# Fitting a minibinder to a tRNA-binding domain

The surface this binder covers is a patchwork of loops and short strands, where exposed hydrophobic side chains lie among backbone groups available for hydrogen bonding and several positive charges. It belongs to the tRNA-binding domain of methionine–tRNA ligase from *Haemophilus ducreyi*.

Target sequence: DFAKLDLRVAKVIQCEAVPESNKLLKFQLDLGDHQRQVLSGIKAAYSKPEELNGRFVIMVANLAPRKMKFGLSEGMILSAGTGGADLFLLSGDCGIRPGMQVK

Starting binder: SEEEEEKQVLELLNEIQQTQEGPEEGNKKDLKNMKKYYKKIKKLLKKTKKAIIKIILNQLKNEQKEDISDLKKRLAKEEADHHQ

Co-folded model of the target and the binder:
Amino acid sequence: DFAKLDLRVAKVIQCEAVPESNKLLKFQLDLGDHQRQVLSGIKAAYSKPEELNGRFVIMVANLAPRKMKFGLSEGMILSAGTGGADLFLLSGDCGIRPGMQVK
Amino acid sequence: SEEEEEKQVLELLNEIQQTQEGPEEGNKKDLKNMKKYYKKIKKLLKKTKKAIIKIILNQLKNEQKEDISDLKKRLAKEEADHHQ
């Protein structure tokens, strides 16, 4: 019974800055049959987080929850780039839906 | 094997999540820990053959590098303020 990465499509219900953090955005994500909160340090690339509302992201969905000072984080949202402002969230084509598996 | 690479990456991700403080809260011990994981990520990148695993590990590598830099800057500022 080997553990496998669970890669899923998630819809951004709401994304907002964490006020006391220079780096963190807080995501509420729809995975179809449930919702999750994820914290991600991508503020330098996404300084207007409301513009992410309604977008789709790809995530690792089977991580143990992490309790952070700023809240619970339940996953890792995937991106491309080198970091800082050179960072772009991975997404999918028209017609993808929350909770779809990436095979 | 393909399943072994996924297991190793998942274990690494969970280990980092369970043991590592962020750059805004960490201390000198956390900086050492971040550098340890940065080295582990780079070693796994050299071994992996799966594209999706490379994507995940490169992202994690870049995140660790940035966190190390940020934590170093914060600790240096705190030391300078202490000498005041």
């Amino acid at each position: 019974d080997f553990a496998k990465l669970d890669l899923r499509v998630a819809k951004v219900i709401q994304c907002e800055a964490v006020p006391e953090s220079n780096k963190l955005l807080k995501f509420q994500l729809d995975l179809g049959d449930h919702q999750r909160q994820v914290l991600s340090g991508i503020k330098a690339a996404y300084s207007k987080p409301e513009e992410l509302n309604g977008r789709f992201v790809i995530m690792v969905a089977n991580l143990a929850p992490r309790k952070m000072k700023f809240g619970l984080s339940e996953g890792m949202i995937l991106s491309a780039g080198t970091g800082g402002a050179d960072l772009f969230l991975l997404s999918g084509d028209c017609g993808i839906r929350p909770g779809m598996q990436v095979k | 094997s393909e399943e072994e690479e996924e297991k190793q990456v998942l274990e690494l991700l969970n280990e980092i999540q369970q043991t590592q403080e962020g750059p805004e809260e960490g201390n000198k011990k956390d900086l050492k820990n971040m550098k340890k994981y940065y080295k582990k990520i780079k070693k796994l990148l050299k071994k992996t053959k799966k594209a999706i695993i490379k994507i995940i590990l490169n992202q994690l590598k870049n995140e660790q590098k940035e966190d190390i830099s940020d934590l170093k800057k914060r600790l240096a500022k705190e030391e300078a303020d202490h000498h005041q």

The 84-residue binder lays helix 1 across target L5 and L63, runs the following loop past target R66 and S21, and sets helix 3 against target M76, L78 and K23. All structures and binding changes here are computational predictions, not observations. Each mutant is built on and compared with the baseline, the best design so far, and its changes carry forward only if it becomes the new baseline.

## The two contact helices

What does E6L+Q18Y+Q59S do?

Prediction: The mutant ranks far lower. Binder L6 and Y18 lose hydrogen bonds to the backbone of target L5 and P65, respectively, while the shorter S59 keeps its bonds to target S79 but not I77. The lost backbone bonds may matter, though no single change is isolated.

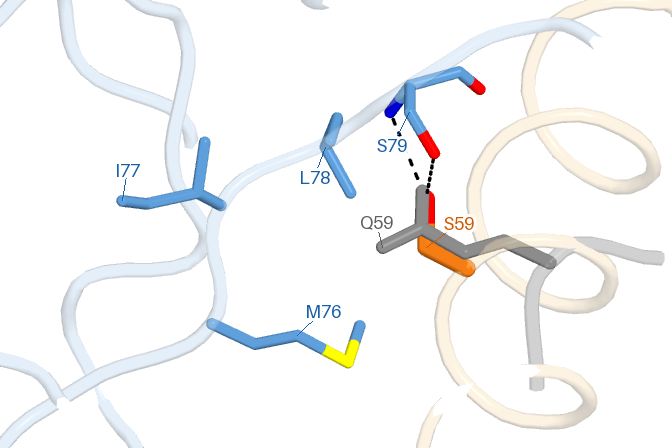
Q59S beside target M76, I77, L78 and S79, with the old side chain gray, the new one orange and the target blue. The close-ups each come from a single predicted structure, whose polar contacts are dashed; the text follows the consensus of the predictions, so the two can differ.

How does N14L+N62S+D70W fare?

Prediction: It is expected to be a weaker binder. Leucine's side chain cannot replace binder N14's hydrogen bond to the target A64 backbone, and tryptophan gives up the salt bridge to target K23. Binder position 62 switches backbone partners, from target G81 to T82.

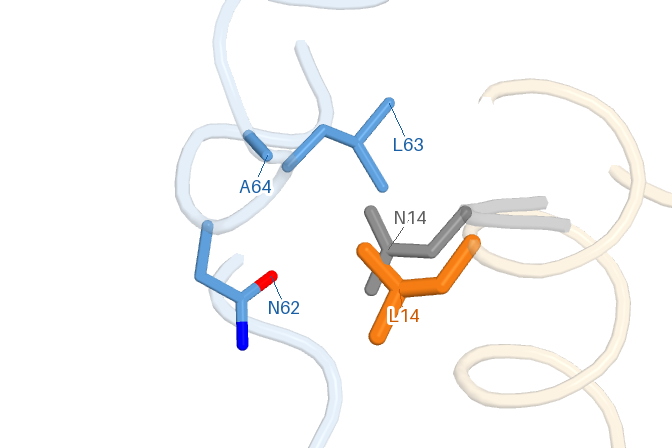
N14L with target N62, L63 and A64.

What about E21W+I56V+Q59S?

Prediction: The combination is predicted to be neutral. Binder V56 trades target M76 for V60, S59 retains a bond to the target S79 backbone, and W21 only grazes target R66. Serine at 59 is therefore tolerated in some company.

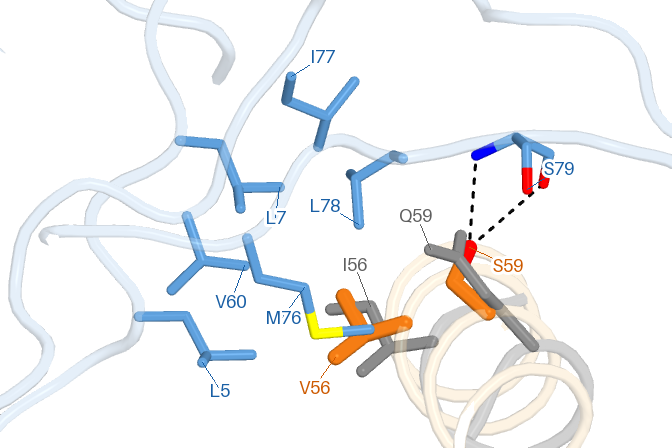
Q59S and I56V near target V60, M76, L78 and S79.

Where does Q17E+I52Q+Q59N land?

Prediction: It ranks about level with the baseline. Binder E17 still lies against target R66 and Q52 against target L7. Binder N59 loses the bond to target I77 but holds those to S79, so much of the local arrangement survives.

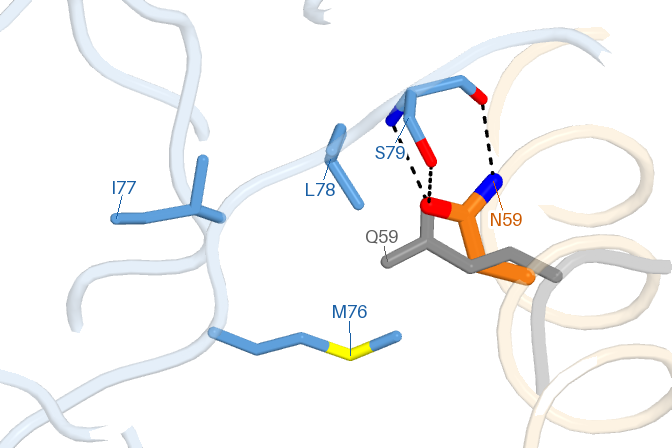
Q59N alongside target M76 through S79.

What happens with K7S alone?

Prediction: It is computed to be slightly favorable and becomes the baseline. The lysine in helix 1 hardly reaches target F2 and A3, whereas serine rests against F2 and its backbone hydrogen-bonds to that of A3. Binder E3 and E4 also meet target F2, suggesting that a smaller residue allows a closer approach.

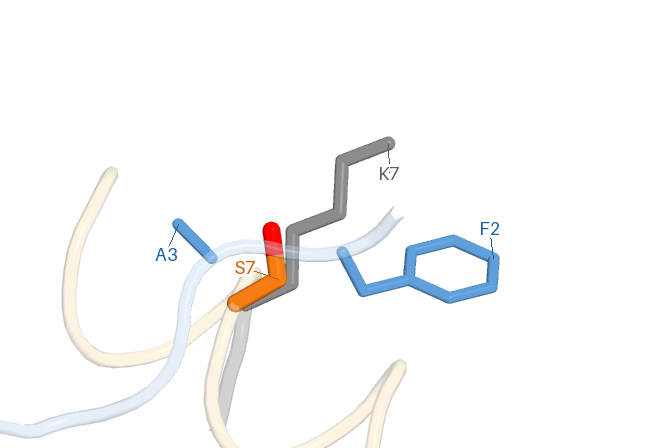
K7S next to target F2 and A3.

## The binder loop and the helices around it

How does Q17R+E24Y+Q59M compare?

Prediction: It is predicted to be deleterious. Binder R17 gains bonds to the backbone of target A64 and S73. However, Y24 in the loop leaves its hydrogen-bond partners, target S21 and N22, for K69 and F70, and binder M59 keeps glutamine's packing without its hydrogen bonds. Those polar losses may outweigh the gain.

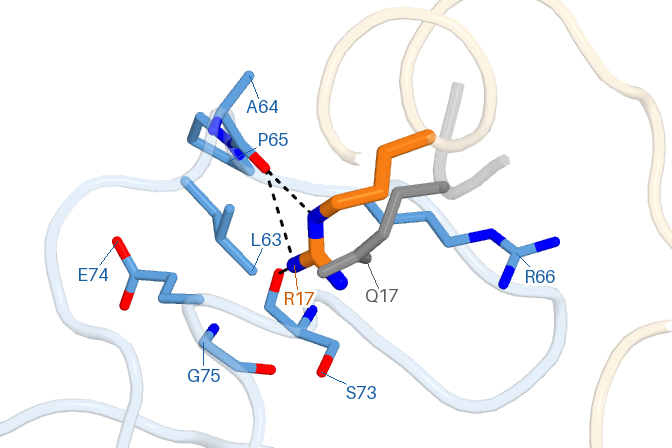
Q17R among target L63, A64, R66 and S73.

What comes of Q17A+E21Y+D70W?

Prediction: The mutant ranks slightly higher, and all three changes carry forward. Binder A17 still touches target R66, which Y21 only skims. Binder W70 exchanges a salt bridge for packing against target N22 and K23. D70W also appears in an earlier, lower-ranked mutant, so its own value is unclear.

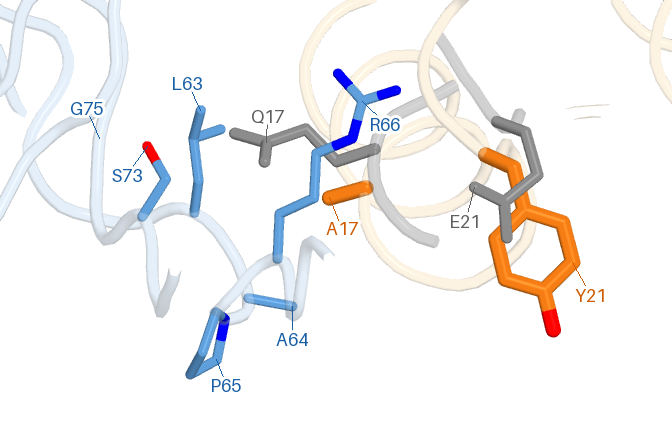
Q17A and E21Y near target A64, P65 and R66.

What is the effect of E4Y+I55Y+D67W?

Prediction: It is computed to be strongly unfavorable. Binder I55 sits at the edge of the interface, but Y55 bonds to target I77 and S79, the partners of binder Q59. Binder Y4 leaves target F2, W67 loses the salt bridge to target K23, and the pose shifts, perhaps to accommodate the added bulk.

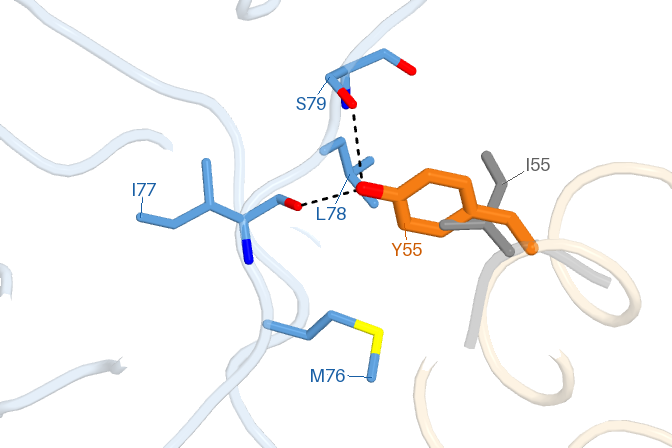
I55Y with target M76 through S79, the old binder laid onto the new pose.

And L13Y by itself?

Prediction: This is expected to be a much weaker binder. Tyrosine keeps the leucine's contact with target L63 and extends to R66, but the whole binder shifts. The ring is probably too large or too polar for this hydrophobic spot beneath helix 1.

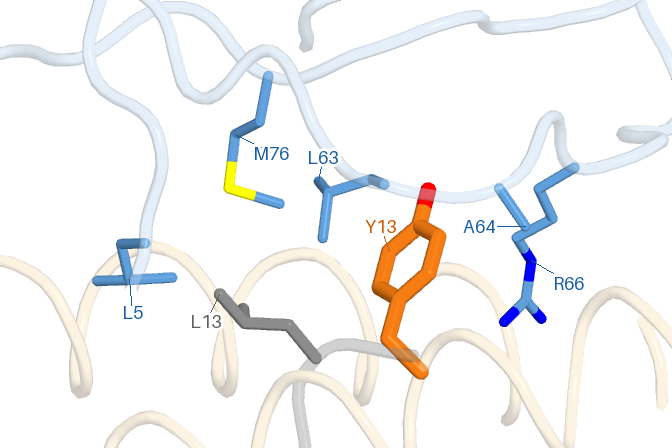
L13Y amid target L5, L63, R66 and M76.

How does E3A+E6Q+Y21P turn out?

Prediction: It is predicted to be beneficial and becomes the baseline. Binder A3 and Q6 preserve the glutamates' contacts with target F2, K4 and L5. In the loop, P21 takes over from Q20 a backbone hydrogen bond to target R66, and binder P23 settles against target L24 and M68. Proline may hold the loop in a suitable shape, though the three changes share the credit.

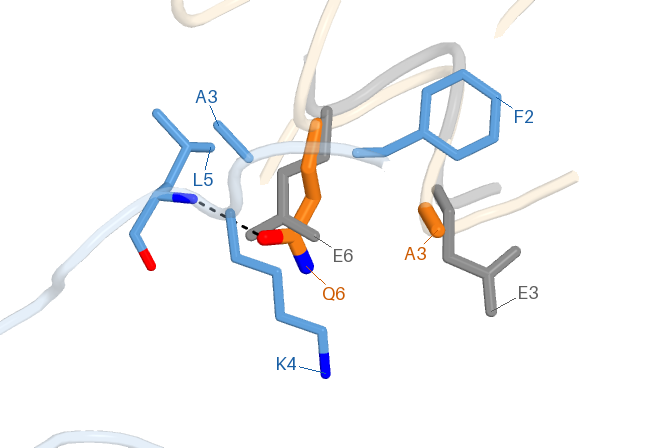
E6Q and E3A beside target F2 through L5.

What does A17R+S69R+W70E do?

Prediction: It ranks lower. Binder R17 adds bonds to the backbone of target A64, S73 and G75, E70 restores a salt bridge to target K23, and R69 has no lasting contact. These gains do not explain the result, but the binder loop's lost contacts with target L24 and S21 might.

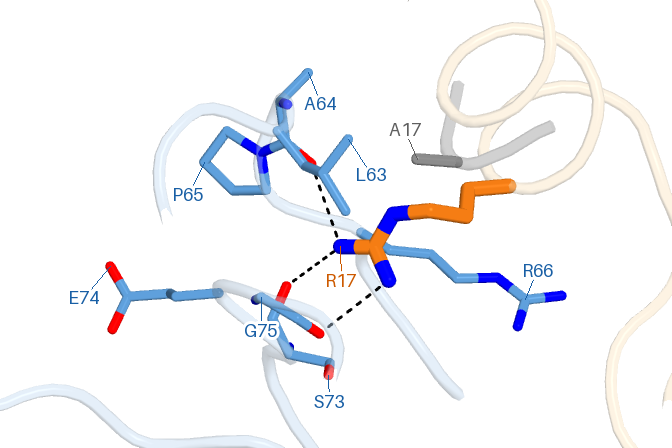
A17R with target A64, R66, S73 and G75.

Where does Q20P+P23A+E25G stand?

Prediction: The trio is computed to be unfavorable. Binder position 20 stays peripheral, but A23 touches target K23 instead of L24 and M68, and G25 loses the glutamate's hold on target K69. Both changes may also make the loop more flexible.

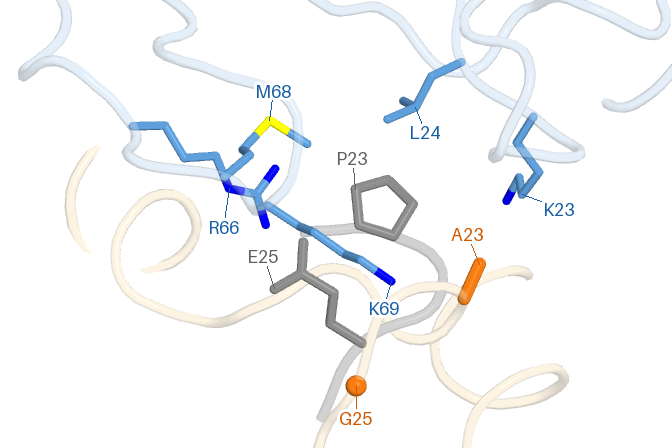
P23A and E25G near target K23, L24, M68 and K69.

## Around target M76 and L63

What happens when I56V comes alone?

Prediction: It is expected to be a weaker binder. Isoleucine in helix 3 spans target M76 and L78, while valine, one carbon smaller, keeps only M76. Looser packing is a plausible cause, although the earlier neutral combination containing I56V suggests that context matters.

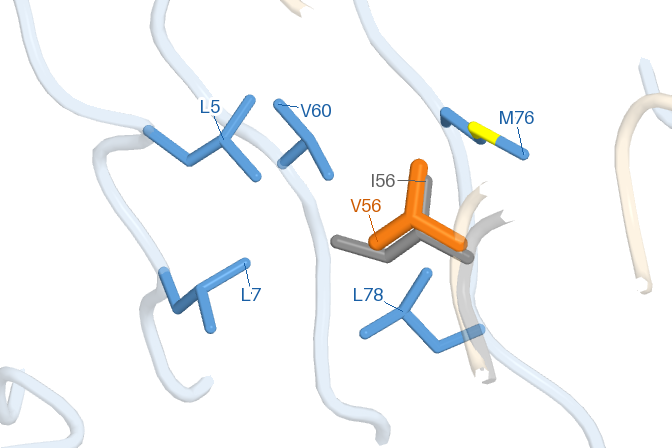
I56V facing target V60, M76 and L78.

How about E4D+A17I+G22E?

Prediction: The mutant ranks far lower. Binder D4 loses target F2, I17 leans on target L63, and the pose shifts, even as E22 forms a salt bridge with target R66. Branching at 17 or the loss of a flexible glycine could disturb the path from helix into loop.

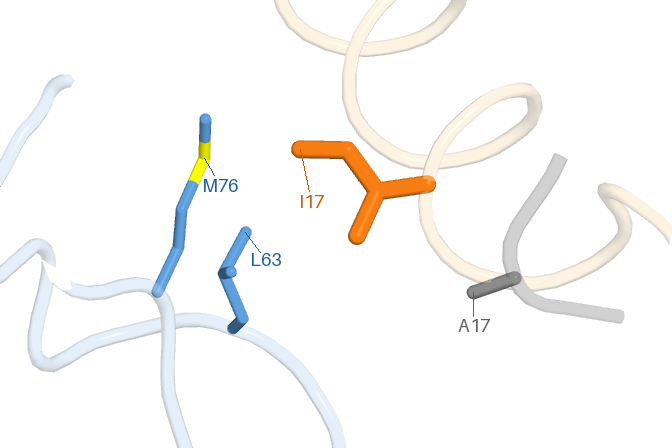
A17I with target L63 and M76, the old binder laid onto the new pose.

What does I55T do?

Prediction: It is predicted to be slightly beneficial and joins the baseline. Like isoleucine, threonine only brushes target S79 and L90. A small polar residue may suit this edge of helix 3, but the contacts do not explain the gain.

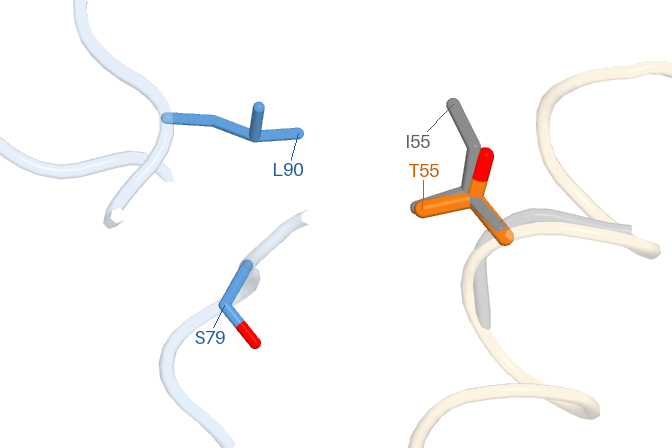
I55T near target S79 and L90.

## The rim and outer surface

How does P21D fare?

Prediction: It is computed to be unfavorable. Aspartate loses proline's backbone bond to target R66 and forms no salt bridge, despite the opposite charges. Helix 1 also loses contacts with target F2. This single change supports the idea that loop shape matters more than charge here.

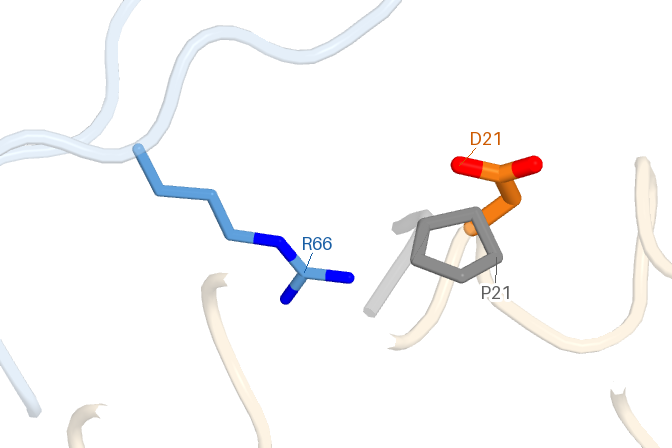
P21D beside target R66.

What is the effect of L44M?

Prediction: It is predicted to be neutral. Neither side chain at this helix 2 position steadily touches the target, and the contacts lost elsewhere carry no evident cost.

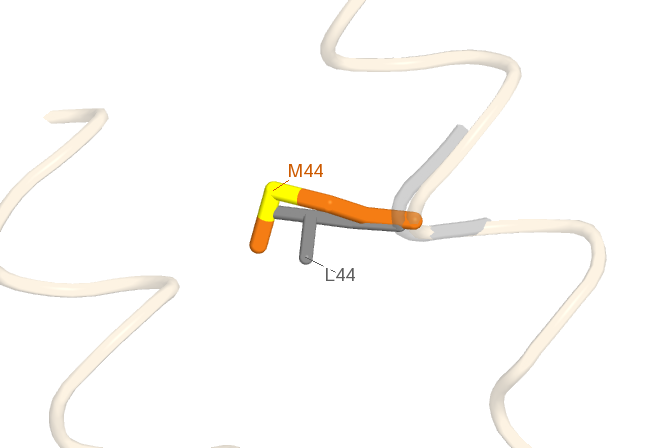
L44M, with no target residue close enough to draw.

And R74E?

Prediction: It ranks about the same. This helix 3 position has no lasting target contact with either charge, which probably explains why the reversal matters little.

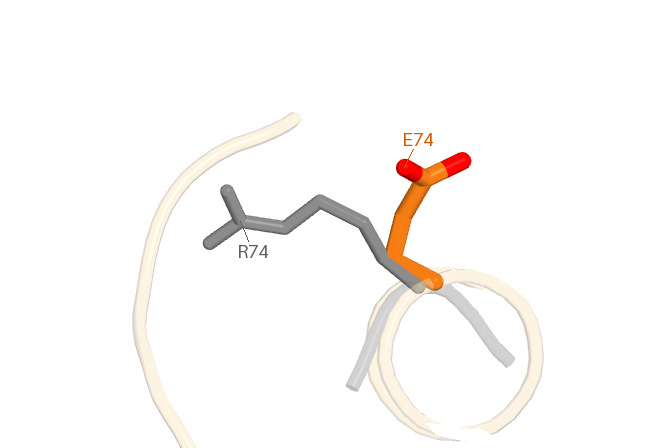
R74E, with no target residue near enough to show.

What comes of A17R+Q20P+E63M?

Prediction: It is predicted to be strongly deleterious. Binder R17 again bonds to the target backbone, and M63 only grazes target M76. The backbone bond to target R66 moves from binder P21 to P20, and P23 loses target L24. A disturbed loop may again outweigh the arginine's new bonds.

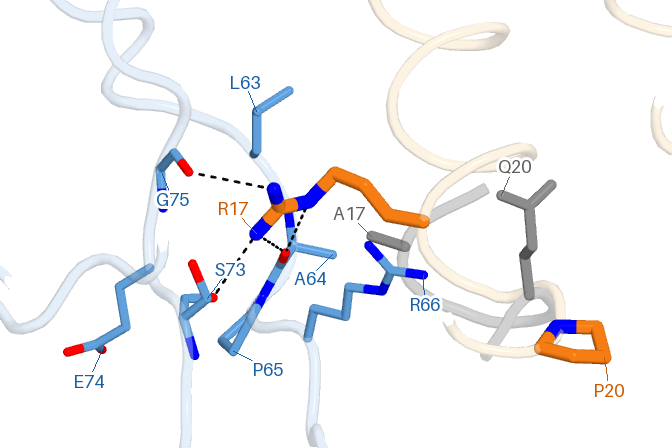
A17R and Q20P near target A64, R66, S73 and G75.

## The whole interface

The best design carries E3A+E6Q+K7S+Q17A+E21P+I55T+D70W. It ranks far higher than the start, and its interface is predicted with confidence.

Final binder: SEAEEQSQVLELLNEIAQTQPGPEEGNKKDLKNMKKYYKKIKKLLKKTKKAIIKTILNQLKNEQKEDISWLKKRLAKEEADHHQ

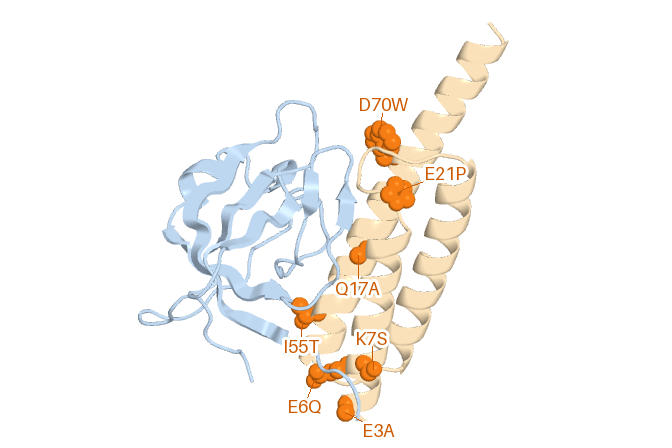
The final complex, with the target pale blue, the binder pale orange and side chains that differ from the start as orange spheres.

The predictions favor an aliphatic center: binder V9, L10 and L13 over target L5 and L63, and binder I56 across target M76 and L78. Around it, they favor polar groups that meet the target backbone, with binder Q6, N14 and Q59 bonding to target L5, A64 and I77/S79, respectively. Acidic binder E66 and D67 pair with target K23.

Small residues are favored at the margins: serine at binder position 7, threonine at 55 and, less certainly, alanine at 17. The preferred loop has proline at 21 by target R66, keeps P23 against target L24 and M68, and retains the hydrogen bonds of binder E24 and E25.

The clearest things to avoid are tyrosine at binder position 13, aspartate at 21 and valine alone at 56. Arginine or isoleucine at 17 and tyrosine at 55 also rank poorly, though they appear only in combinations. On this target, an extra hydrogen bond or salt bridge does not seem to repay disturbing the predicted fit of the helices and loop.